# Designing a minibinder against a probable molybdenum cofactor guanylyltransferase

The target is a probable molybdenum cofactor guanylyltransferase from Bacteroidota.

Target sequence: MISKADITGIVLAGGQSRRMGFNKAEASLNGESMLTRMIEKLSALTPNLLLSTGSSTYPNIHWPQIPDEYINCGPLGGIYSAIKASTTPLNIVVSCDMPLISSSLLLQLVGQAMENDAMITVPVDADNQLQLLCAVYHKNILPLIEKQIKQKSLKLKMMASLASVNKVHINIHHPLYSPHTFTNVNTPGTLKTMRELWQKDR

Starting binder: MKKITKEMQKFFDEFDISDEIRFDFKLIVLFIDTKAAKEAIKEFLKAVKRLMKEQGYSDKEIKKQLKKLKKVLKKLINQ

Binding was never measured: every structure and outcome here is a computed prediction.

## Helix 3 and the target surface from A44 to L107

The first variant is A36→W/E43→K. Binder A36 packs against target A44 and L45 and shares a backbone hydrogen bond with A44, while binder E43 hydrogen-bonds to target S103 and S104. This variant is predicted to bind far more weakly than the incumbent, here the starting design. No reliable complex emerges. Tryptophan may be too bulky, or lysine unable to accept the serines' hydrogen bonds.

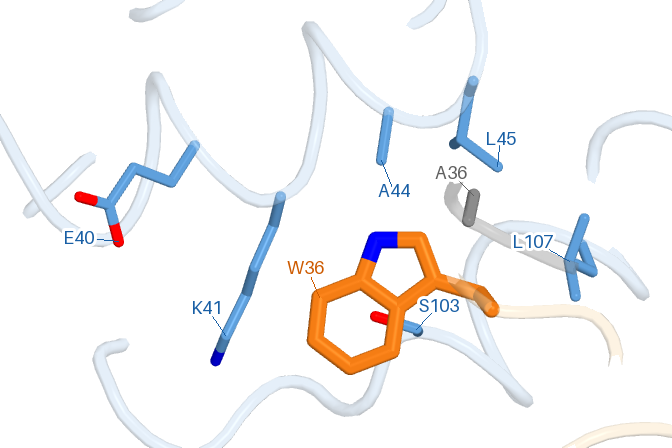
A36→W near target A44 and L45, with the old side chain gray, the new one orange and target residues blue. Here and below, any dashes link polar atoms that lie close in one sampled model; a bond that most other predictions lack is treated as absent in the text.

In A40→I/K46→R, the alanine grazes target S103, S104 and L107, and the lysine rests on target L176. Predicted binding is far weaker, with no dependable pose. Both side chains grow, so either could crowd the interface.

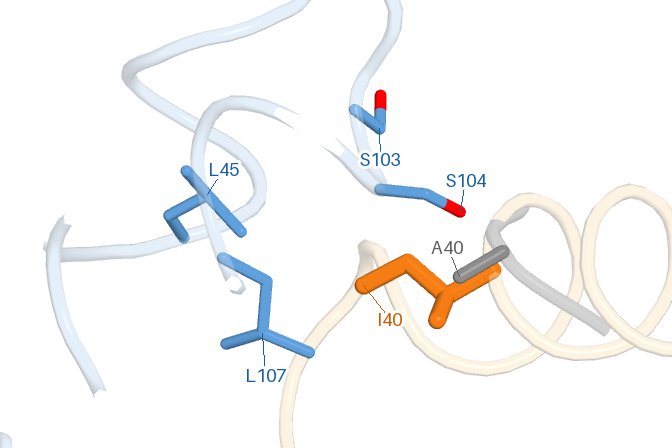
A40→I beside target S103, S104 and L107.

A37→D replaces an alanine that just brushes target L107. Carrying it, the binder is expected to be severely impaired. It cannot be placed with confidence, perhaps because a carboxylate is costly to bury beside a leucine.

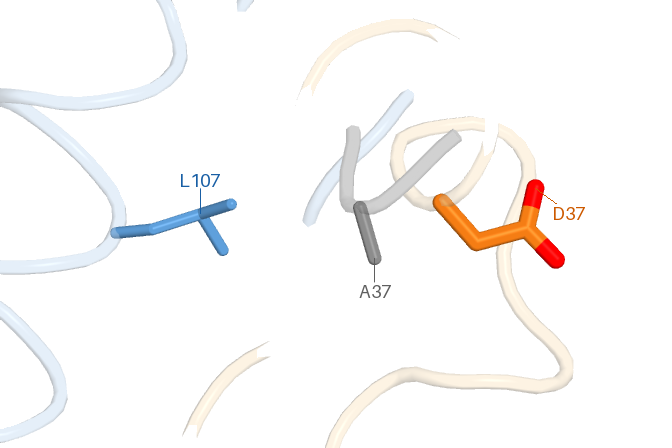
A37→D beside target L107.

## Helix 2 near target Q108

In F23→Y/K75→R, the phenylalanine lightly touches target Q108 and Q112, and the lysine, on helix 4, makes no lasting contact. Predicted affinity improves, and this variant becomes the incumbent. Y23 packs on target Q108, while R75 still has no steady partner. Tyrosine plausibly suits this polar patch, though the two replacements are not tested apart.

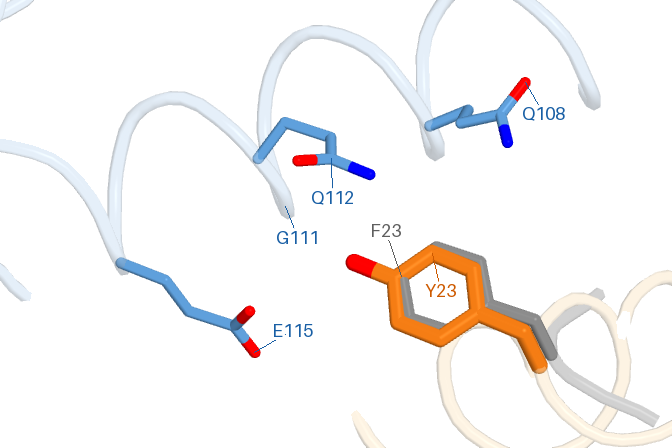
F23→Y among target Q108, G111, Q112 and E115.

## The start of helix 3 and nearby F31

K35→E/A40→S changes a lysine that packs on target A44 and bonds to it backbone to backbone, along with the alanine near target S104. Given these replacements, the binder is expected to bind about as well as before, so the incumbent stays. E35 keeps both contacts, which suggests that charge matters little here. S40 hydrogen-bonds to target S104, and binder Y23 to target Q112, without a clear net benefit.

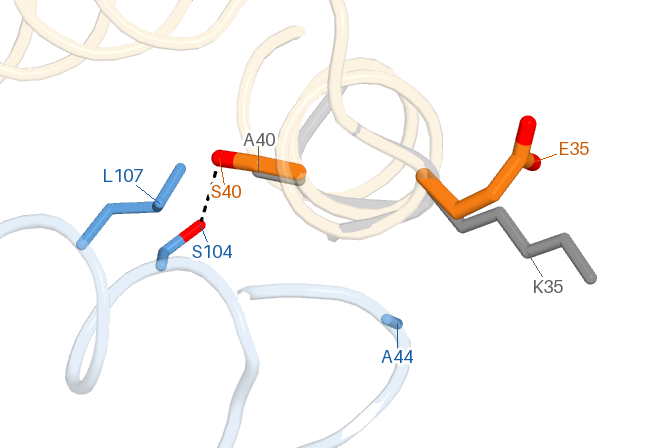
K35→E/A40→S with target A44, S104 and L107.

K35→F/A36→I alters both residues whose backbones bond to target A44. Computed affinity stands far below the incumbent's, and no trustworthy pose is found. Where backbones approach this closely, a larger side chain at 36 may hold them apart, although F35 could also contribute.

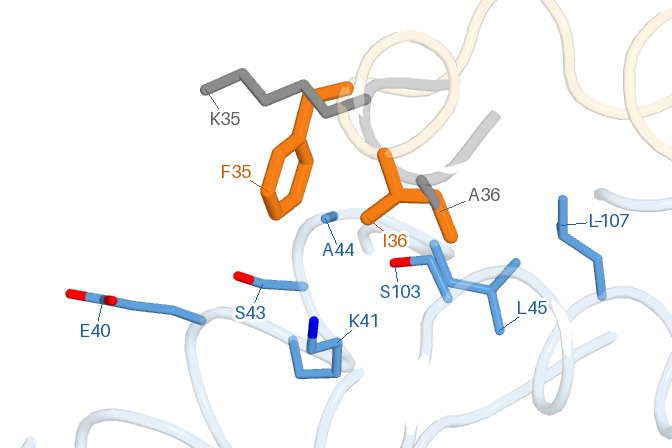
K35→F/A36→I overlaid on the earlier design's pose, near target A44 and L45.

F31→D/K35→V pairs another replacement at the A44 contact with one at a phenylalanine that packs against target K4, L45, L107, V110 and M114. The variant is expected to bind much more weakly. Its placement is uncertain. Putting a charge into a largely hydrophobic pocket is the likelier cause, but valine's share is unknown.

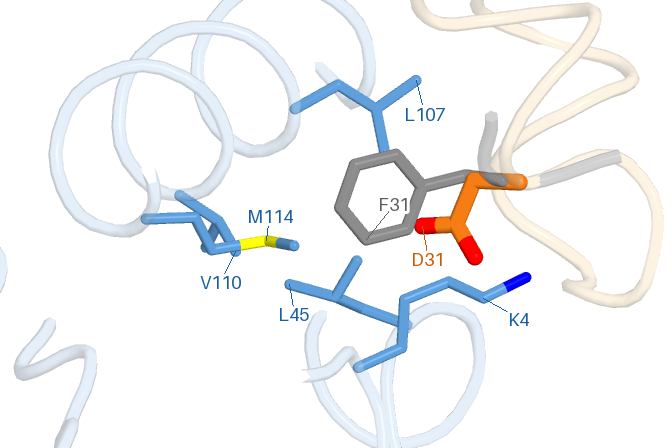
F31→D overlaid on the earlier design's pose, amid target K4, L45, L107, V110 and M114.

## Around target S104 and L176

In D24→T/A40→I, the aspartate hydrogen-bonds to target H174 and the alanine lies near target S104. Modelled binding is far weaker. T24 gives up that bond and only skims S104. I40 packs on target S103 and L107, but binder F31 loses target L45 and binder A47 loses target L176. Isoleucine, now present in two weakened variants, may wedge the surfaces apart.

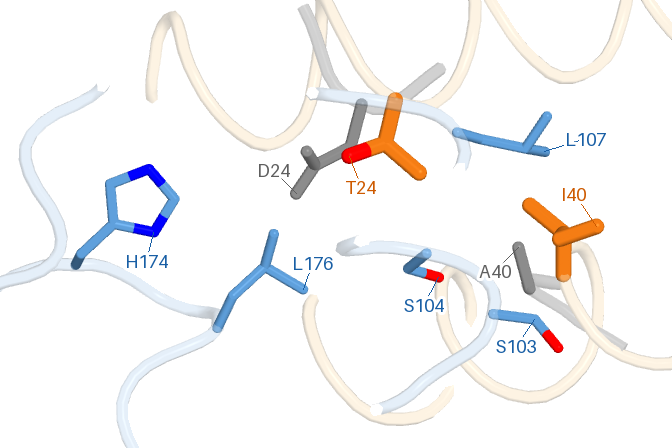
D24→T/A40→I with target S103, S104, L107, H174 and L176.

K35→E/A40→D revisits the A44 contact and the same alanine. With this pair, the binder is predicted to be badly impaired, and no convincing complex forms. Because E35 is tolerated alongside S40, the comparison points to D40, whose charge probably sits poorly so near target L107.

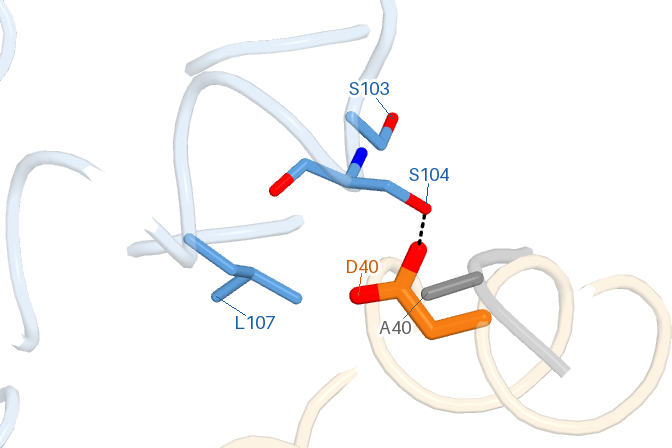
A40→D beside target S103, S104 and L107.

T5→V/D24→F combines a helix 1 threonine lacking steady target contact with the aspartate bonded to target H174. Predicted affinity improves, making this the new incumbent. V5 remains without a partner, whereas F24 packs on target S104 and L176. Binder Y23 gains packing and a hydrogen bond with target E115, though a few contacts elsewhere lapse. The ring's packing probably outweighs the lost H174 bond, but an indirect effect of V5 cannot be excluded.

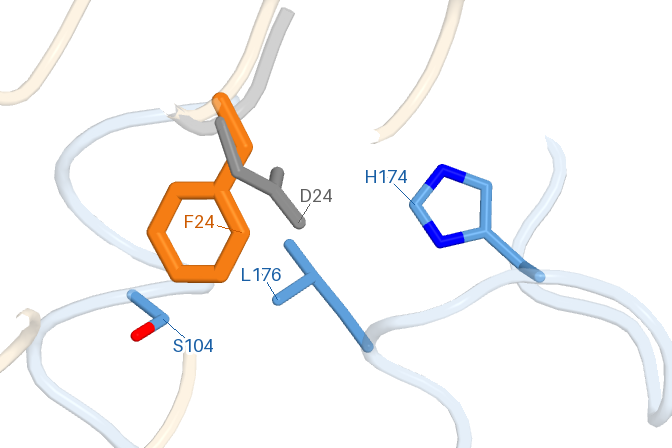
D24→F with target S104, H174 and L176.

## The end of helix 2

In L30→M/F31→M, the leucine's backbone hydrogen-bonds to target K4, and the phenylalanine fills its pocket, which now includes target I7. Given both methionines, the binder is predicted to bind far worse. M30 packs on target I2 instead of bonding to K4, and M31 reaches only target L107 and V110. A flexible chain seems a poor substitute for the broad ring, although M30 may share the blame.

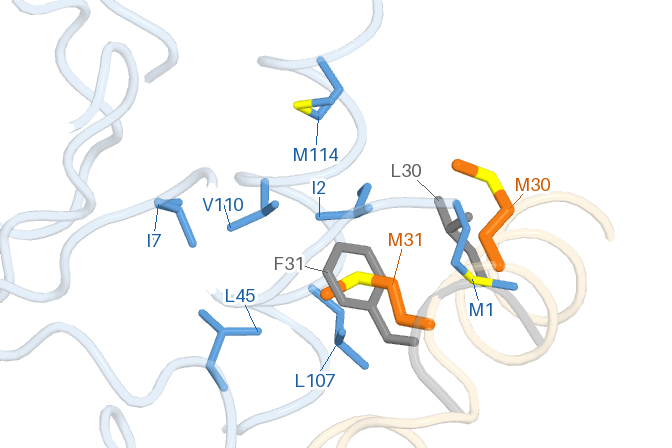
L30→M/F31→M with target I2, I7, L45, L107, V110 and M114.

## Side chains facing target S104 and L107

E43→D shortens a glutamate that, in the incumbent, hydrogen-bonds to target S102 and S104 and packs on S104. Computed affinity rises above the incumbent's, and the replacement is kept. D43 retains the S104 contacts and drops the S102 bond, so the contacts alone do not explain the gain. A shorter side chain may sacrifice less flexibility on binding.

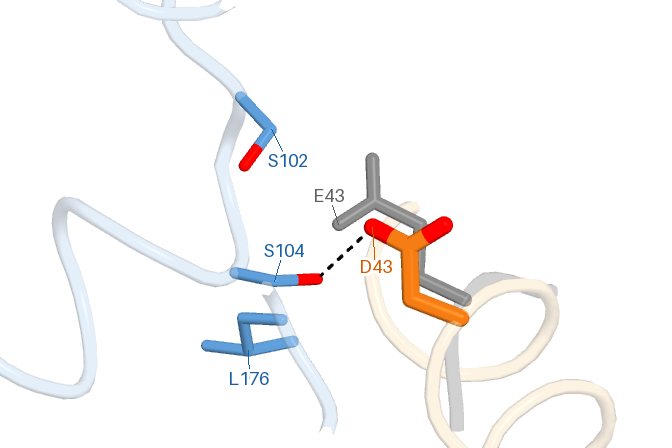
E43→D near target S102, S104 and L176.

F24→H/D33→P replaces the ring lying on target S104 and L176 and a loop aspartate that forms a salt bridge with target K4. This variant is predicted to bind more weakly than the incumbent. H24 keeps the packing and adds a hydrogen bond to S104, but P33 hardly reaches K4. Binder Y23 also loses a bond to the backbone of target G111, and binder F31 loses target I7. The missing salt bridge or the more polar ring could be responsible.

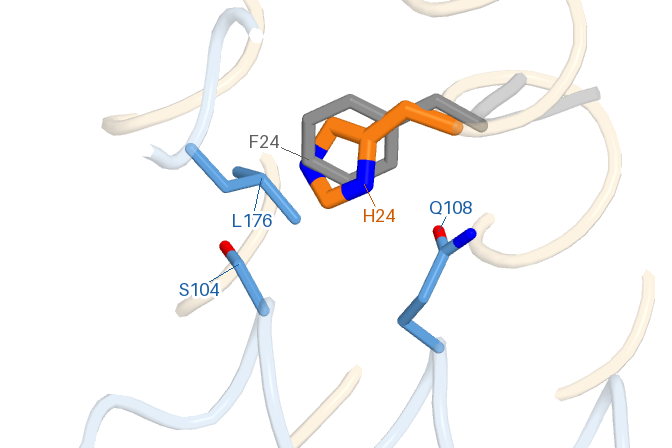
F24→H with target S104, Q108 and L176.

A37→K returns to the alanine at the edge of target L107. Expected binding is far weaker. K37 finds no stable contact, while binder A36 loses target L45 and binder A40 loses target S104. With both charges disfavored, this position probably needs something small and neutral.

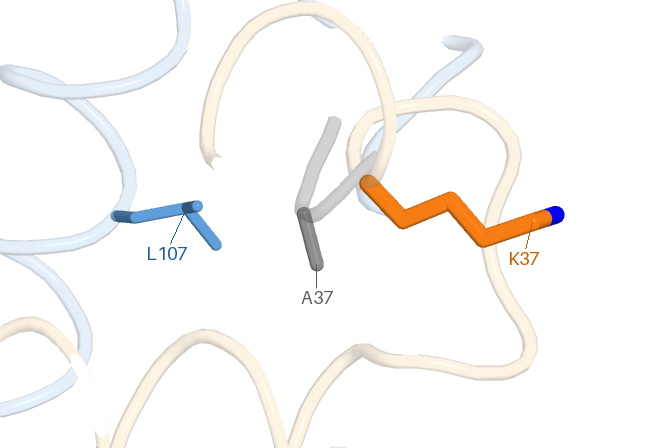
A37→K beside target L107.

F24→S/L27→Q changes the ring on target S104 and L176 and a leucine packed on target Q108. Carrying both, the binder is predicted to be impaired. S24 makes no steady contact, and Q27 shifts to target L107. Lost nonpolar packing is the likely cost, and a new bond from binder R50 to the backbone of target P175 evidently does not repay it.

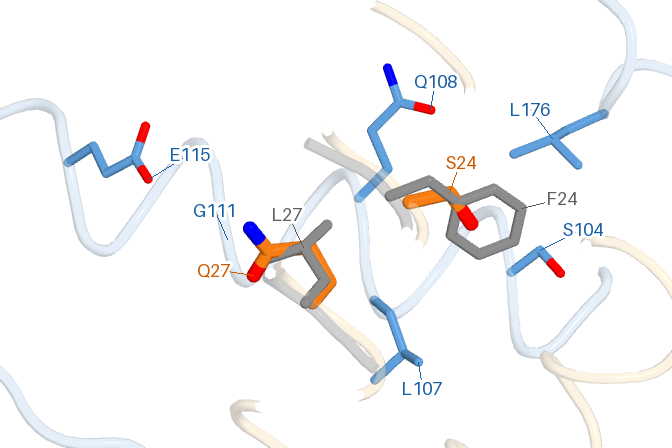
F24→S/L27→Q with target S104, L107, Q108 and L176.

## What this target wants from a binder

The best design carries T5→V/F23→Y/D24→F/E43→D/K75→R. It is predicted to bind far better than the starting design, with a confidently modelled interface.

Final binder: MKKIVKEMQKFFDEFDISDEIRYFFKLIVLFIDTKAAKEAIKDFLKAVKRLMKEQGYSDKEIKKQLKKLKKVLKRLINQ

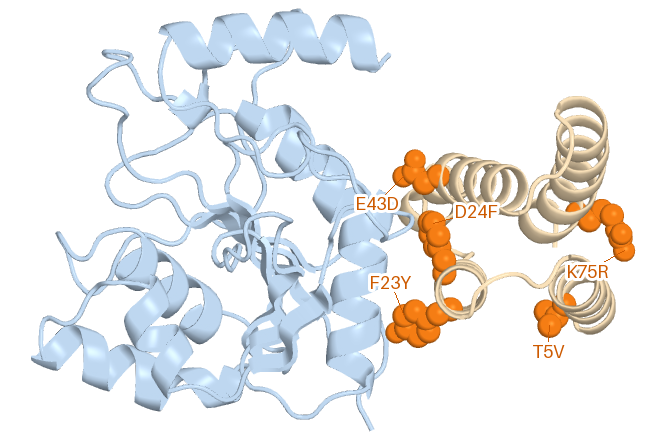
The final complex, with the target pale blue, the binder pale orange and side chains that differ from the start as orange spheres.

On helix 2, the predictions favor phenylalanine at 31, in the pocket lined by target L45, L107, V110 and M114, and another at 24, against target S104 and L176. They also favor tyrosine at 23, reaching target Q108 and E115, and retaining leucine at 27 and 30. The loop's D33 supplies a salt bridge to target K4.

On helix 3, they favor small residues: alanine at 36 and 37, and alanine or serine at 40. Position 35 bonds to target A44 through its backbone and accepts lysine or glutamate, while at 43 aspartate is preferred to glutamate for meeting target S104.

The predictions argue against charge at 37 or 40. Less directly, since those replacements come in pairs, they also argue against bulk at 36 or 40, lysine at 43, and giving up the ring at 24 or 31.